# A minibinder against a bacterial COQ10 START domain

The starting design was an 87-residue minibinder that set three helices against its target, a bacterial Coenzyme Q-binding protein COQ10 START domain-containing protein.

Target sequence: MVHTLVQKQWLPLSVNQAWQFFATPANLNEITPADMVFEIVSEVPEKMFPGLMIFYVIRPFLNIPLKWRTEITQVKEEVFFIDEQRKGPYKLWHHEHHFEAQDGGVLMTDILHYDIGKSVLGWLAGKWFVHQKVKQIFAFRRQKLEVLFPSAAV

Starting design: SEEGELVYLIAKYFLQGDQKRFPAAYPAYLQWDNVQDNKELAAEEKEVKRQMAIVGPDDPDLVWKLTQVQQSQAFNVAWAKHLEAAQ

In silico complex, binder last:
């Protein structure tokens, strides 16, 4: 069954600054929980383009490596990009990243469509646990972005 | 099924707290998974080539699809070597 998660977060960055940070795959480790940290094992181009394949290794459980193959399927510079799992721990993983200039900063919208299916974590811990883990990924992402790009509005 | 048996063994050793058998079972699952991925990629490659024979070998969408399949196959060769070295 496909699940949808939508998270909106305003950051005190220009659209260009946000784009440069998020369109650089290595930076995503800084906002990823430790158990989902990944190693990129493919060539990383300067700019994303539709059809770009990114290959990484993740160690989400007991330091056991899993391969993850994603494709960047759509790119509109400084507006949005979409990545889709082609092989990995989920049955479906479709993640949209949207950037909108707002109130002197940028409103980021993450739209995630995912299906747990035959994930290794789902087999070990059950679907409910995997759903909670997905929610924790985005909660951690929100907290970490607030540390990296603190709002002046205290 | 072979997948079901591998998942059962992984879950069994994890729930029993068997720190030695749990890590040993996981490489077999990863190797099995890589074989399945390669079977799917081989089927995709065959289908793209079949379509190229009908539409033409230079159709840009089919050339791109073939490139993606072949890049994935190359990664899986490297992945198999990585899994072998990690044992």
């Amino acid at each position: 069954m496909v699940h949808t998660l939508v998270q909106k977060q305003w950051l005190p960055l220009s659209v260009n600054q946000a784009w440069q940070f998020f369109a650089t795959p290595a930076n995503l480790n800084e906002i990823t929980p430790a158990d989902m940290v990944f190693e990129i094992v493919s060539e990383v181009p300067e700019k994303m383009f539709p059809g770009l394949m990114i290959f990484y290794v993740i160690r989400p459980f007991l330091n056991i490596p899993l391969k993850w193959r994603t494709e960047i399927t759509q790119v509109k510079e400084e507006v949005f990009f979409i990545d889709e799992q082609r092989k990995g721990p989920y049955k479906l993983w479709h993640h949209e990243h949207h950037f909108e200039a707002q109130d002197g900063g940028v409103l980021m919208t993450d739209i995630l469509h995912y299906d747990i299916g035959k994930s290794v974590l789902g087999w070990l811990a059950g679907k409910w646990f995997v759903h909670q883990k997905v929610k924790q990924i985005f909660a951690f992402r929100r907290q970490k972005l607030e540390v990296l790009f603190p709002s002046a509005a205290v | 099924s072979e997948e079901g048996e591998l998942v059962y063994l992984i879950a069994k050793y994890f729930l029993q707290g068997d720190q030695k058998r749990f890590p040993a079972a996981y490489p077999a699952y990863l190797q099995w998974d890589n074989v399945q991925d390669n079977k799917e990629l081989a089927a995709e490659e065959k289908e793209v080539k079949r379509q190229m024979a009908i539409v033409g070998p230079d159709d840009p969408d089919l050339v791109w699809k073939l490139t993606q399949v072949q890049q994935s196959q190359a990664f899986n060769v490297a992945w198999a070597k990585h899994l072998e070295a990690a044992q």

All structures and outcomes here were computed, and only experiments could confirm them.

Binder helix 1 rested V7 and I10 on the target's helical residues W123 and L124. Helix 2 laid F22 and Y26 along the target's hydrophobic stretch of L62, I64 and L66, while its D33 and D37 formed salt bridges with a basic patch made of target K67, R69 and K87. Helix 3 crossed the target's strands, where binder F75 and W79 met a surface that included target V41, F55, V57 and K67.

Each mutant was made from the current lead, the best design up to that point, and compared with it.

## The target's helix and strand face

V7L+H82Y ranked better than the starting design and became the current lead. On helix 1, the longer leucine kept valine's contact with target W123 and also reached L124. On helix 3, H82 had only grazed target R59, whereas tyrosine hydrogen-bonded to it and lay against target P65. Binder F14 and Y26 lost contact with target F61 and V120, respectively. Extra reach may have helped at either mutated site, but the two effects could not be separated.

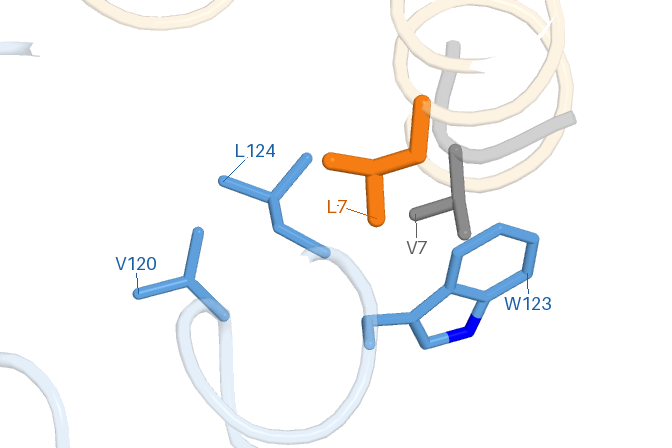
V7L is shown with the old side chain in gray, the new one in orange, and target V120, W123 and L124 in blue. These views use one predicted model apiece and draw its polar contacts as dashes; only those that persist from model to model count as bonds in the text.

F75V ranked far lower and was dropped. From helix 3, the phenylalanine had covered target V41, F55 and K67, and with valine the model found no reliable placement for the binder. A short, branched side chain probably could not span the surface that the flat ring had occupied.

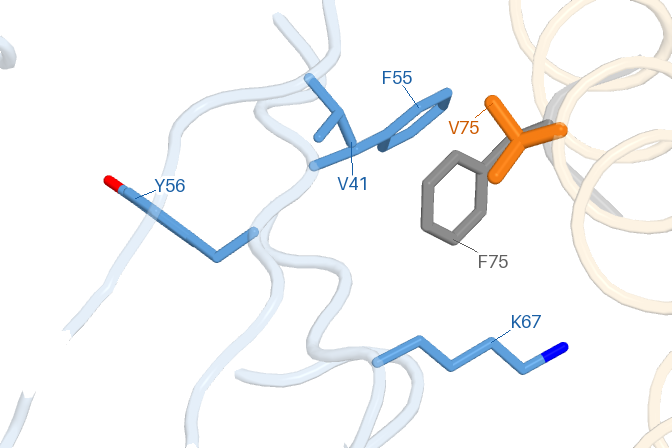
F75V is shown with target V41, F55, Y56 and K67.

Y29F+L30T, on helix 2, also ranked far worse. Phenylalanine kept the contact that Y29 had made with target V120, but threonine gave up L30's packing against target P65. The binder shifted, bringing its Y26 to the target's P65 backbone and L66 while its L7 left target L124. Replacing leucine with a smaller, polar residue was a plausible cause, although the missing hydroxyl at position 29 could have contributed.

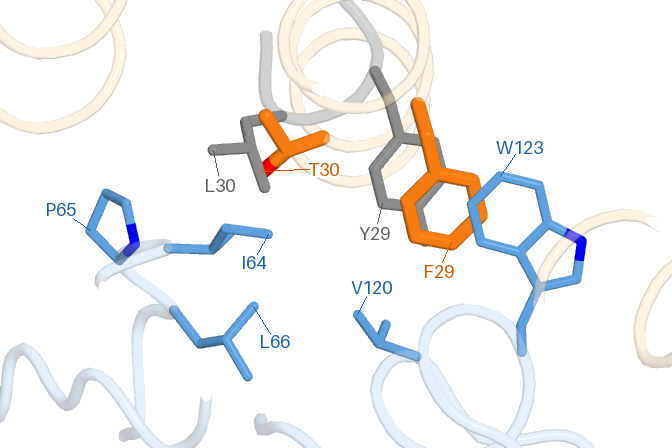
Y29F+L30T appears beside target I64, P65, L66, V120 and W123.

## Around the basic patch

With N38E, the design was less likely to bind, by the model, and the current lead stayed. The mutation added a negative charge to helix 2, but neither asparagine nor glutamate made a lasting contact with the target, so the contacts did not explain the result.

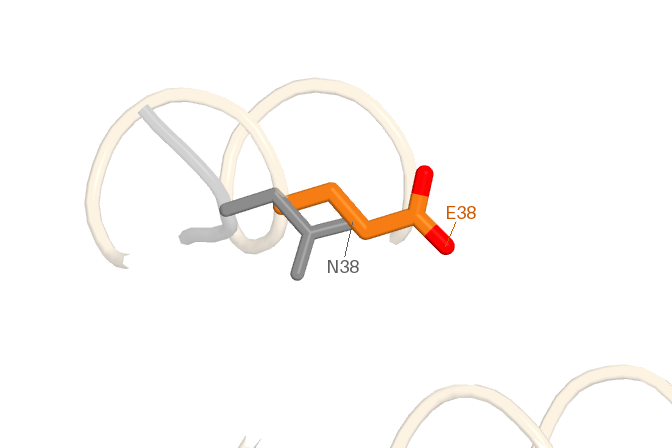
N38E is shown with no target residue near enough to draw.

L41D+Q68Y ranked far below the current lead. Binder L41 had leaned on target R69, and binder Q68 on target G51 and M53, but the mutant could not be placed with confidence. Aspartate might seem a natural partner for arginine, yet it offers little of leucine's nonpolar surface, and tyrosine may have been too bulky at position 68. Either change could have been responsible.

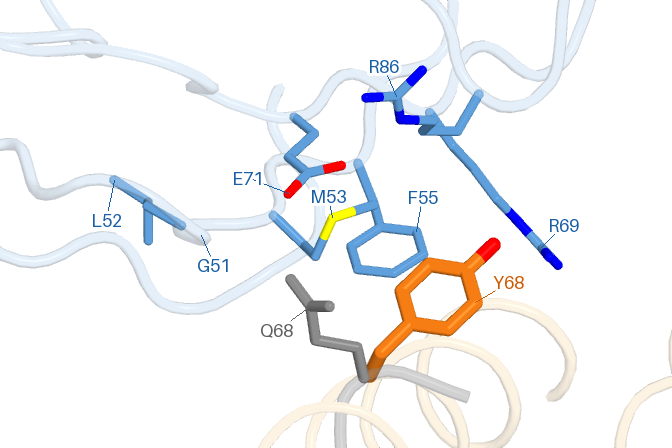
Q68Y is shown among target residues including G51, M53, R69 and E71.

W79D was expected to be a far weaker binder. The tryptophan on helix 3 had spread across target V57, P65, L66 and K67, and no dependable bound structure emerged without it. Even with a target lysine nearby, a small charged group was apparently a poor substitute for a broad ring on this largely nonpolar surface.

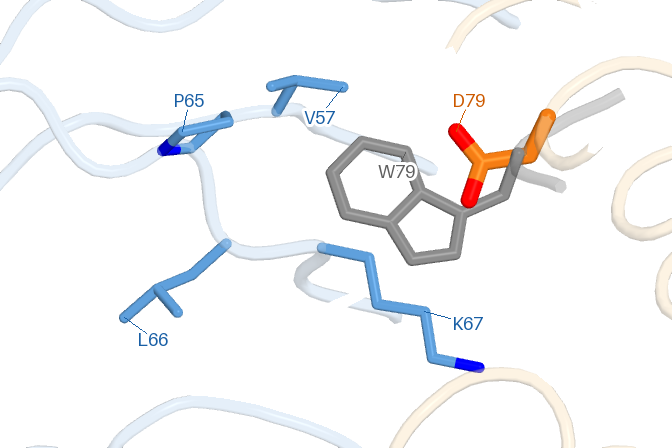
W79D, laid onto the earlier design's pose, is shown with target V57, P65, L66 and K67.

## Helix 1 and the aromatic contacts

G4W left the ranking about where it was and was not kept. Glycine, near the start of helix 1, had scarcely reached target W123. Tryptophan packed against both W123 and K118 of the target, while binder L7 lost target L124. The gain and loss may have offset each other, so a larger side chain brought no clear benefit.

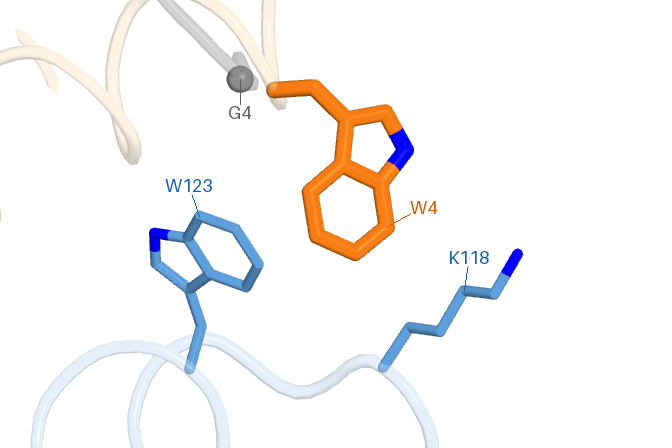
G4W appears next to target K118 and W123.

L41I+F75Y ranked far lower than the current lead. Binder L41 had contacted target R69, and binder F75 had contacted target V41, F55 and K67; the mutant had no trustworthy pose to compare. Both swaps looked conservative, but isoleucine branches closer to the backbone, and tyrosine adds a hydroxyl that is costly to bury without a partner. Alongside F75V, this suggested a close fit around phenylalanine, although L41I could not be ruled out.

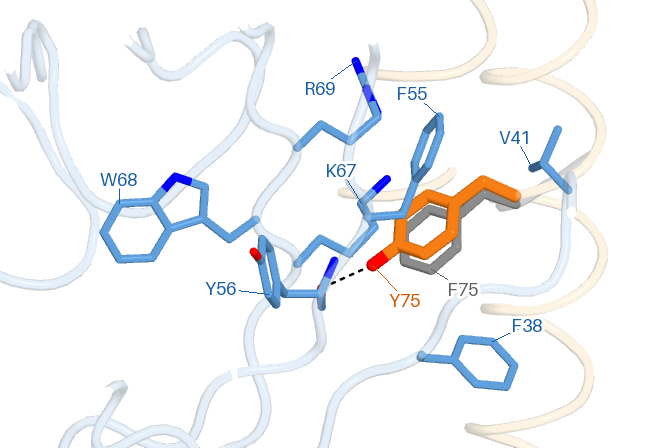
F75Y is shown among target residues including V41, F55, K67 and R69.

Y26V+W79E made binding far less likely, by the model. It removed one ring from target I64 and P65 and another from target V57, P65, L66 and K67, leaving the binder's position uncertain. The result echoed W79D, suggesting that an acid suited position 79 poorly, but the share due to Y26V was unknown.

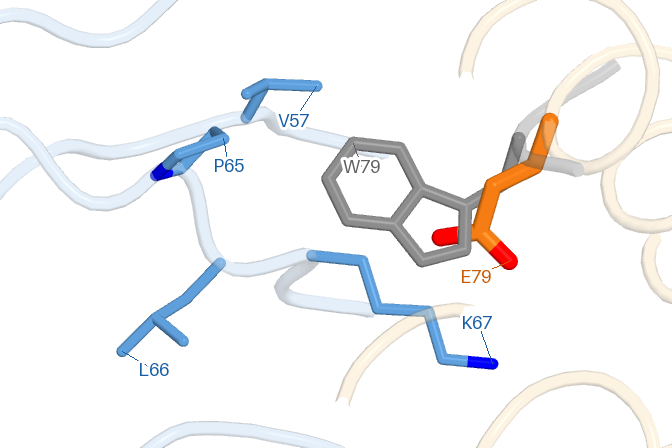
W79E, overlaid on the earlier design's pose, appears with target V57, P65, L66 and K67.

Y26I+Q71I ranked about level with the current lead, which was retained. On helix 2, I26 kept the tyrosine's contact with target I64 but not P65, and binder F22 also slipped off target I64. On helix 3, I71 met target F55 as glutamine had. Unless opposing effects cancelled, both positions seemed able to accept a branched hydrophobic side chain.

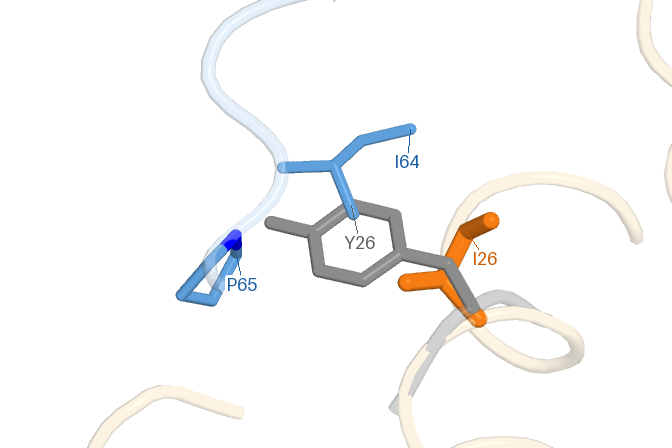
Y26I is shown beside target I64 and P65.

## Helix 3 along the strands

N76W ranked far worse. The asparagine had hydrogen-bonded to target K67, and with tryptophan the model could not settle on a bound arrangement. The large ring lacks asparagine's oxygen for accepting that bond, and it may also have crowded the space between helix and strand.

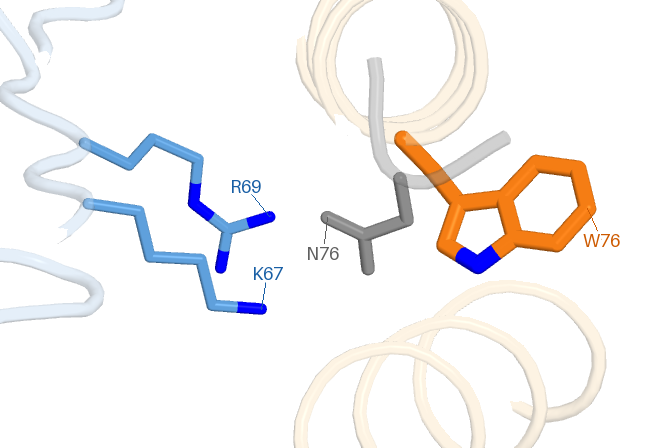
N76W appears with target K67 and R69.

S72Q, too, was expected to be a much weaker binder. Serine had simply rested against target R69, while glutamine kept that contact, added a hydrogen bond to it and reached target F55. Elsewhere, binder L7 traded target L124 for V120, and binder F14 regained target F61. These contacts did not account for the drop. Fitting the longer side chain may have carried a cost that outweighed its new interactions.

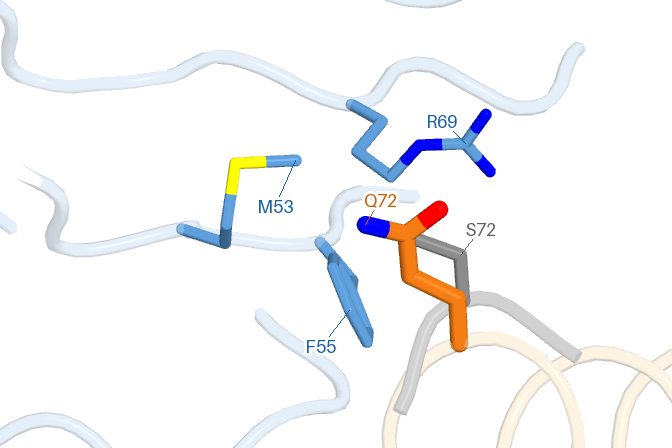
S72Q is shown with target M53, F55 and R69.

W79Y ranked higher and was carried forward in the current lead. Tyrosine lost the tryptophan's contact with target V57 but stayed against P65, L66 and K67, and it added a hydrogen bond to the target's P65 backbone. Unlike the acids tried here, it offered an aromatic face together with a hydroxyl, which probably suited a nonpolar patch edged by exposed backbone.

Packing also changed farther away. Binder A11 gained target W123, binder F14 moved from target L62 to L124, binder F22 moved from target I64 to F61, and binder L7 lost target L124.

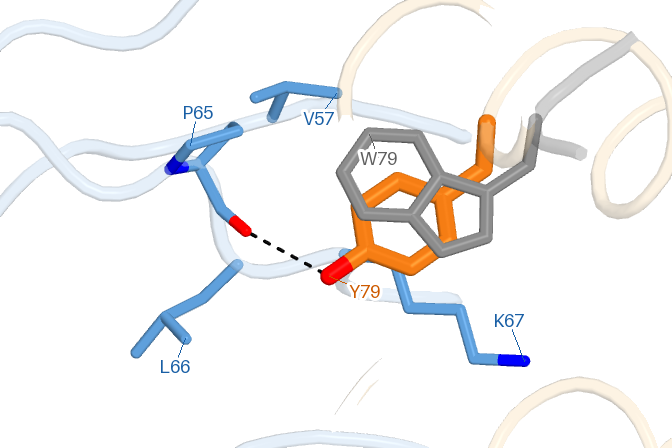
W79Y appears against target V57, P65, L66 and K67.

I10Y+Y82K ranked far below this new lead. On helix 1, tyrosine met target L124 as isoleucine had. Binder Y82 had by now been hydrogen-bonding to target E39 and packing against E39, V41, V57 and P65, and lysine replaced all this with a salt bridge to E39. Binder Y26 also lost target L66, and binder W64 lost its hydrogen bond to the target's G51 backbone. The charge pair probably did not make up for the ring's packing, though the added bulk of I10Y may have mattered too.

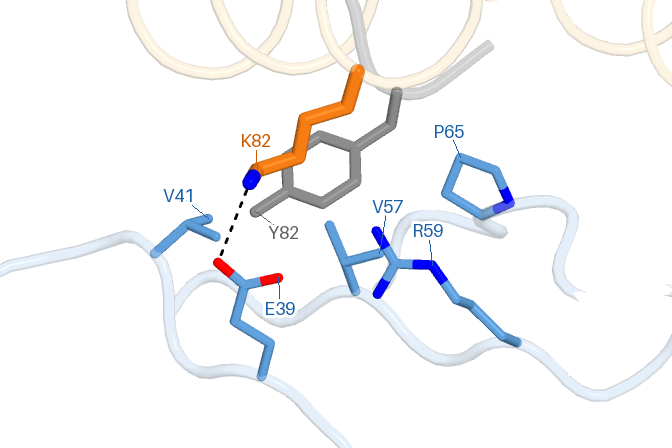
Y82K is shown with target E39, V41, V57, R59 and P65.

## The target's loops and neighboring strands

P23K+W64M ranked better, and both mutations joined the current lead. Neither proline nor lysine at position 23 held a steady contact with the target. On helix 3, W64 had packed against target F49 and G51 and bonded to the G51 backbone, whereas methionine only brushed target P50 and G51. Binder F14 and F22 returned to target L62 and I64, respectively, giving up contacts around target F61 and L124, and binder Y26 regained target P65.

The contacts offered no clear reason for the gain. Removing a proline, which lacks the backbone hydrogen used in helical bonding, may have steadied helix 2, but neither mutation was tested alone.

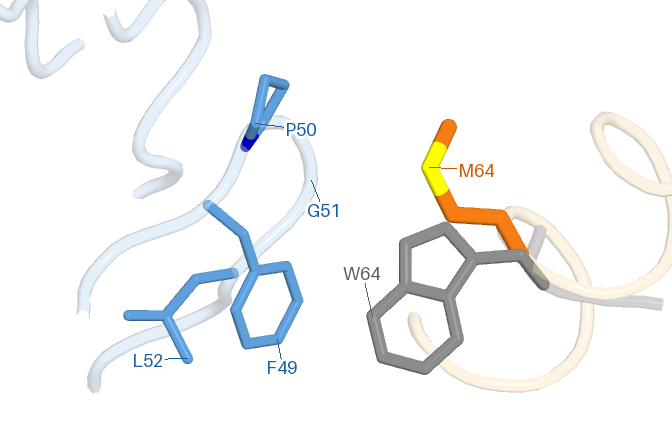
W64M appears beside target F49, P50, G51 and L52.

D37A ranked lower and was set aside. From helix 2, the aspartate had formed salt bridges with target K67 and R69 and packed against K67 and K87. Alanine made only glancing contact with target K67. The loss of a negative charge facing the basic patch was the likely explanation.

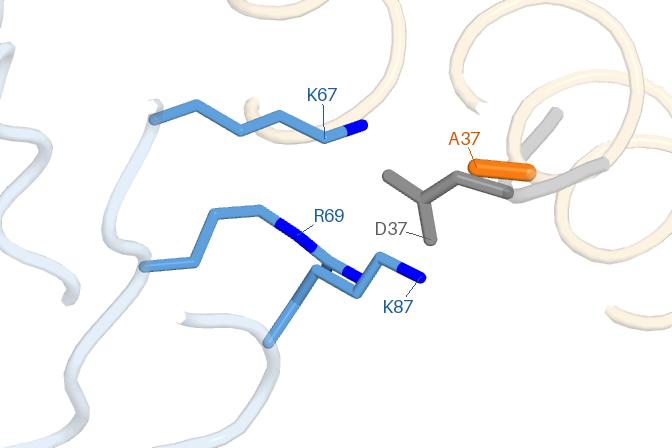
D37A is shown with target K67, R69 and K87.

Q71V made no real difference to the ranking and was not adopted. Valine preserved glutamine's contact with target F55 and added M53, while binder S72 also came to touch target F55. As with the earlier mutant containing Q71I, a more hydrophobic residue here seemed to be tolerated without being rewarded.

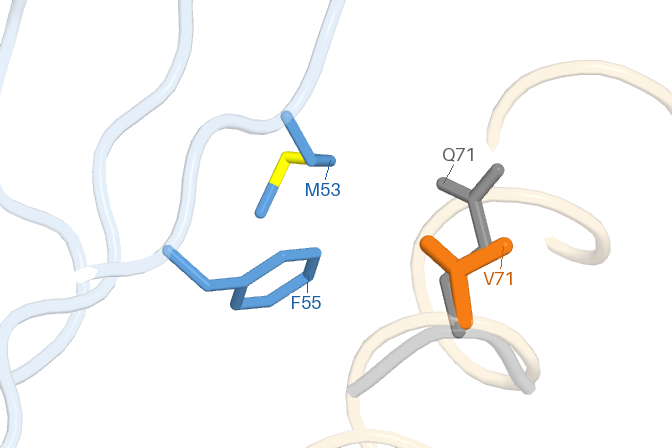
Q71V appears next to target M53 and F55.

P27I was expected to be a stronger binder and became the current lead. The proline had made no consistent target contact, and isoleucine only skimmed target I64. Binder F14 switched from target L62 to L124, binder F22 exchanged target I64 for F61 and L124, and binder Y26 left target P65. With so little direct contact, the benefit may have come from relieving helix 2 of another proline and letting nearby rings repack.

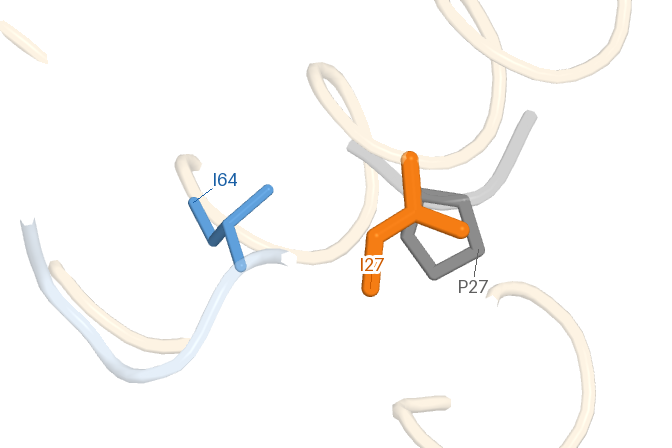
P27I is shown beside target I64.

## The whole interface

That mutant was the best design overall, carrying V7L+P23K+P27I+W64M+W79Y+H82Y. It ranked far higher than the starting design, and its interface was predicted with confidence. In this structure, binder K23 also hydrogen-bonded to the target's L62 backbone and lay against target I64.

Final design: SEEGELLYLIAKYFLQGDQKRFKAAYIAYLQWDNVQDNKELAAEEKEVKRQMAIVGPDDPDLVMKLTQVQQSQAFNVAYAKYLEAAQ

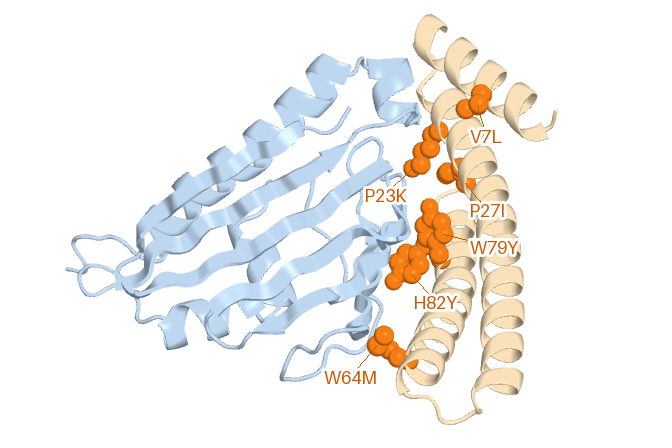
The final complex is shown with the target in pale blue, the binder in pale orange, and side chains that differ from the start as orange spheres.

## What this target wants from a binder

The predictions favored a row of aromatic residues on helix 3: phenylalanine at 75 over target V41 and F55, tyrosine at 79 reaching the target's P65 backbone, and, on evidence from paired mutations, tyrosine at 82 near target E39. Facing the target's basic patch, they favored compact polar side chains, namely binder D37, S72 and N76.

Along the target's hydrophobic loop and helix, the highest-ranked design used binder L7, I10, F14, F22, Y26, Y29 and L30, with no proline at 23 or 27. Binder positions 4 and 71 appeared tolerant, and position 64 did not require tryptophan.

The changes to avoid, by the model, were shrinking binder F75, putting an acid at 79, enlarging S72 or N76, removing the charge of D37, and introducing glutamate at 38. Mutants with polar replacements for binder L30 or L41, tyrosine at 75 or lysine at 82 also ranked far lower, though each carried a second mutation. Overall, the predictions favored rings on the nonpolar surfaces and short polar residues beside the basic ones, and extra contacts alone did not guarantee a higher rank.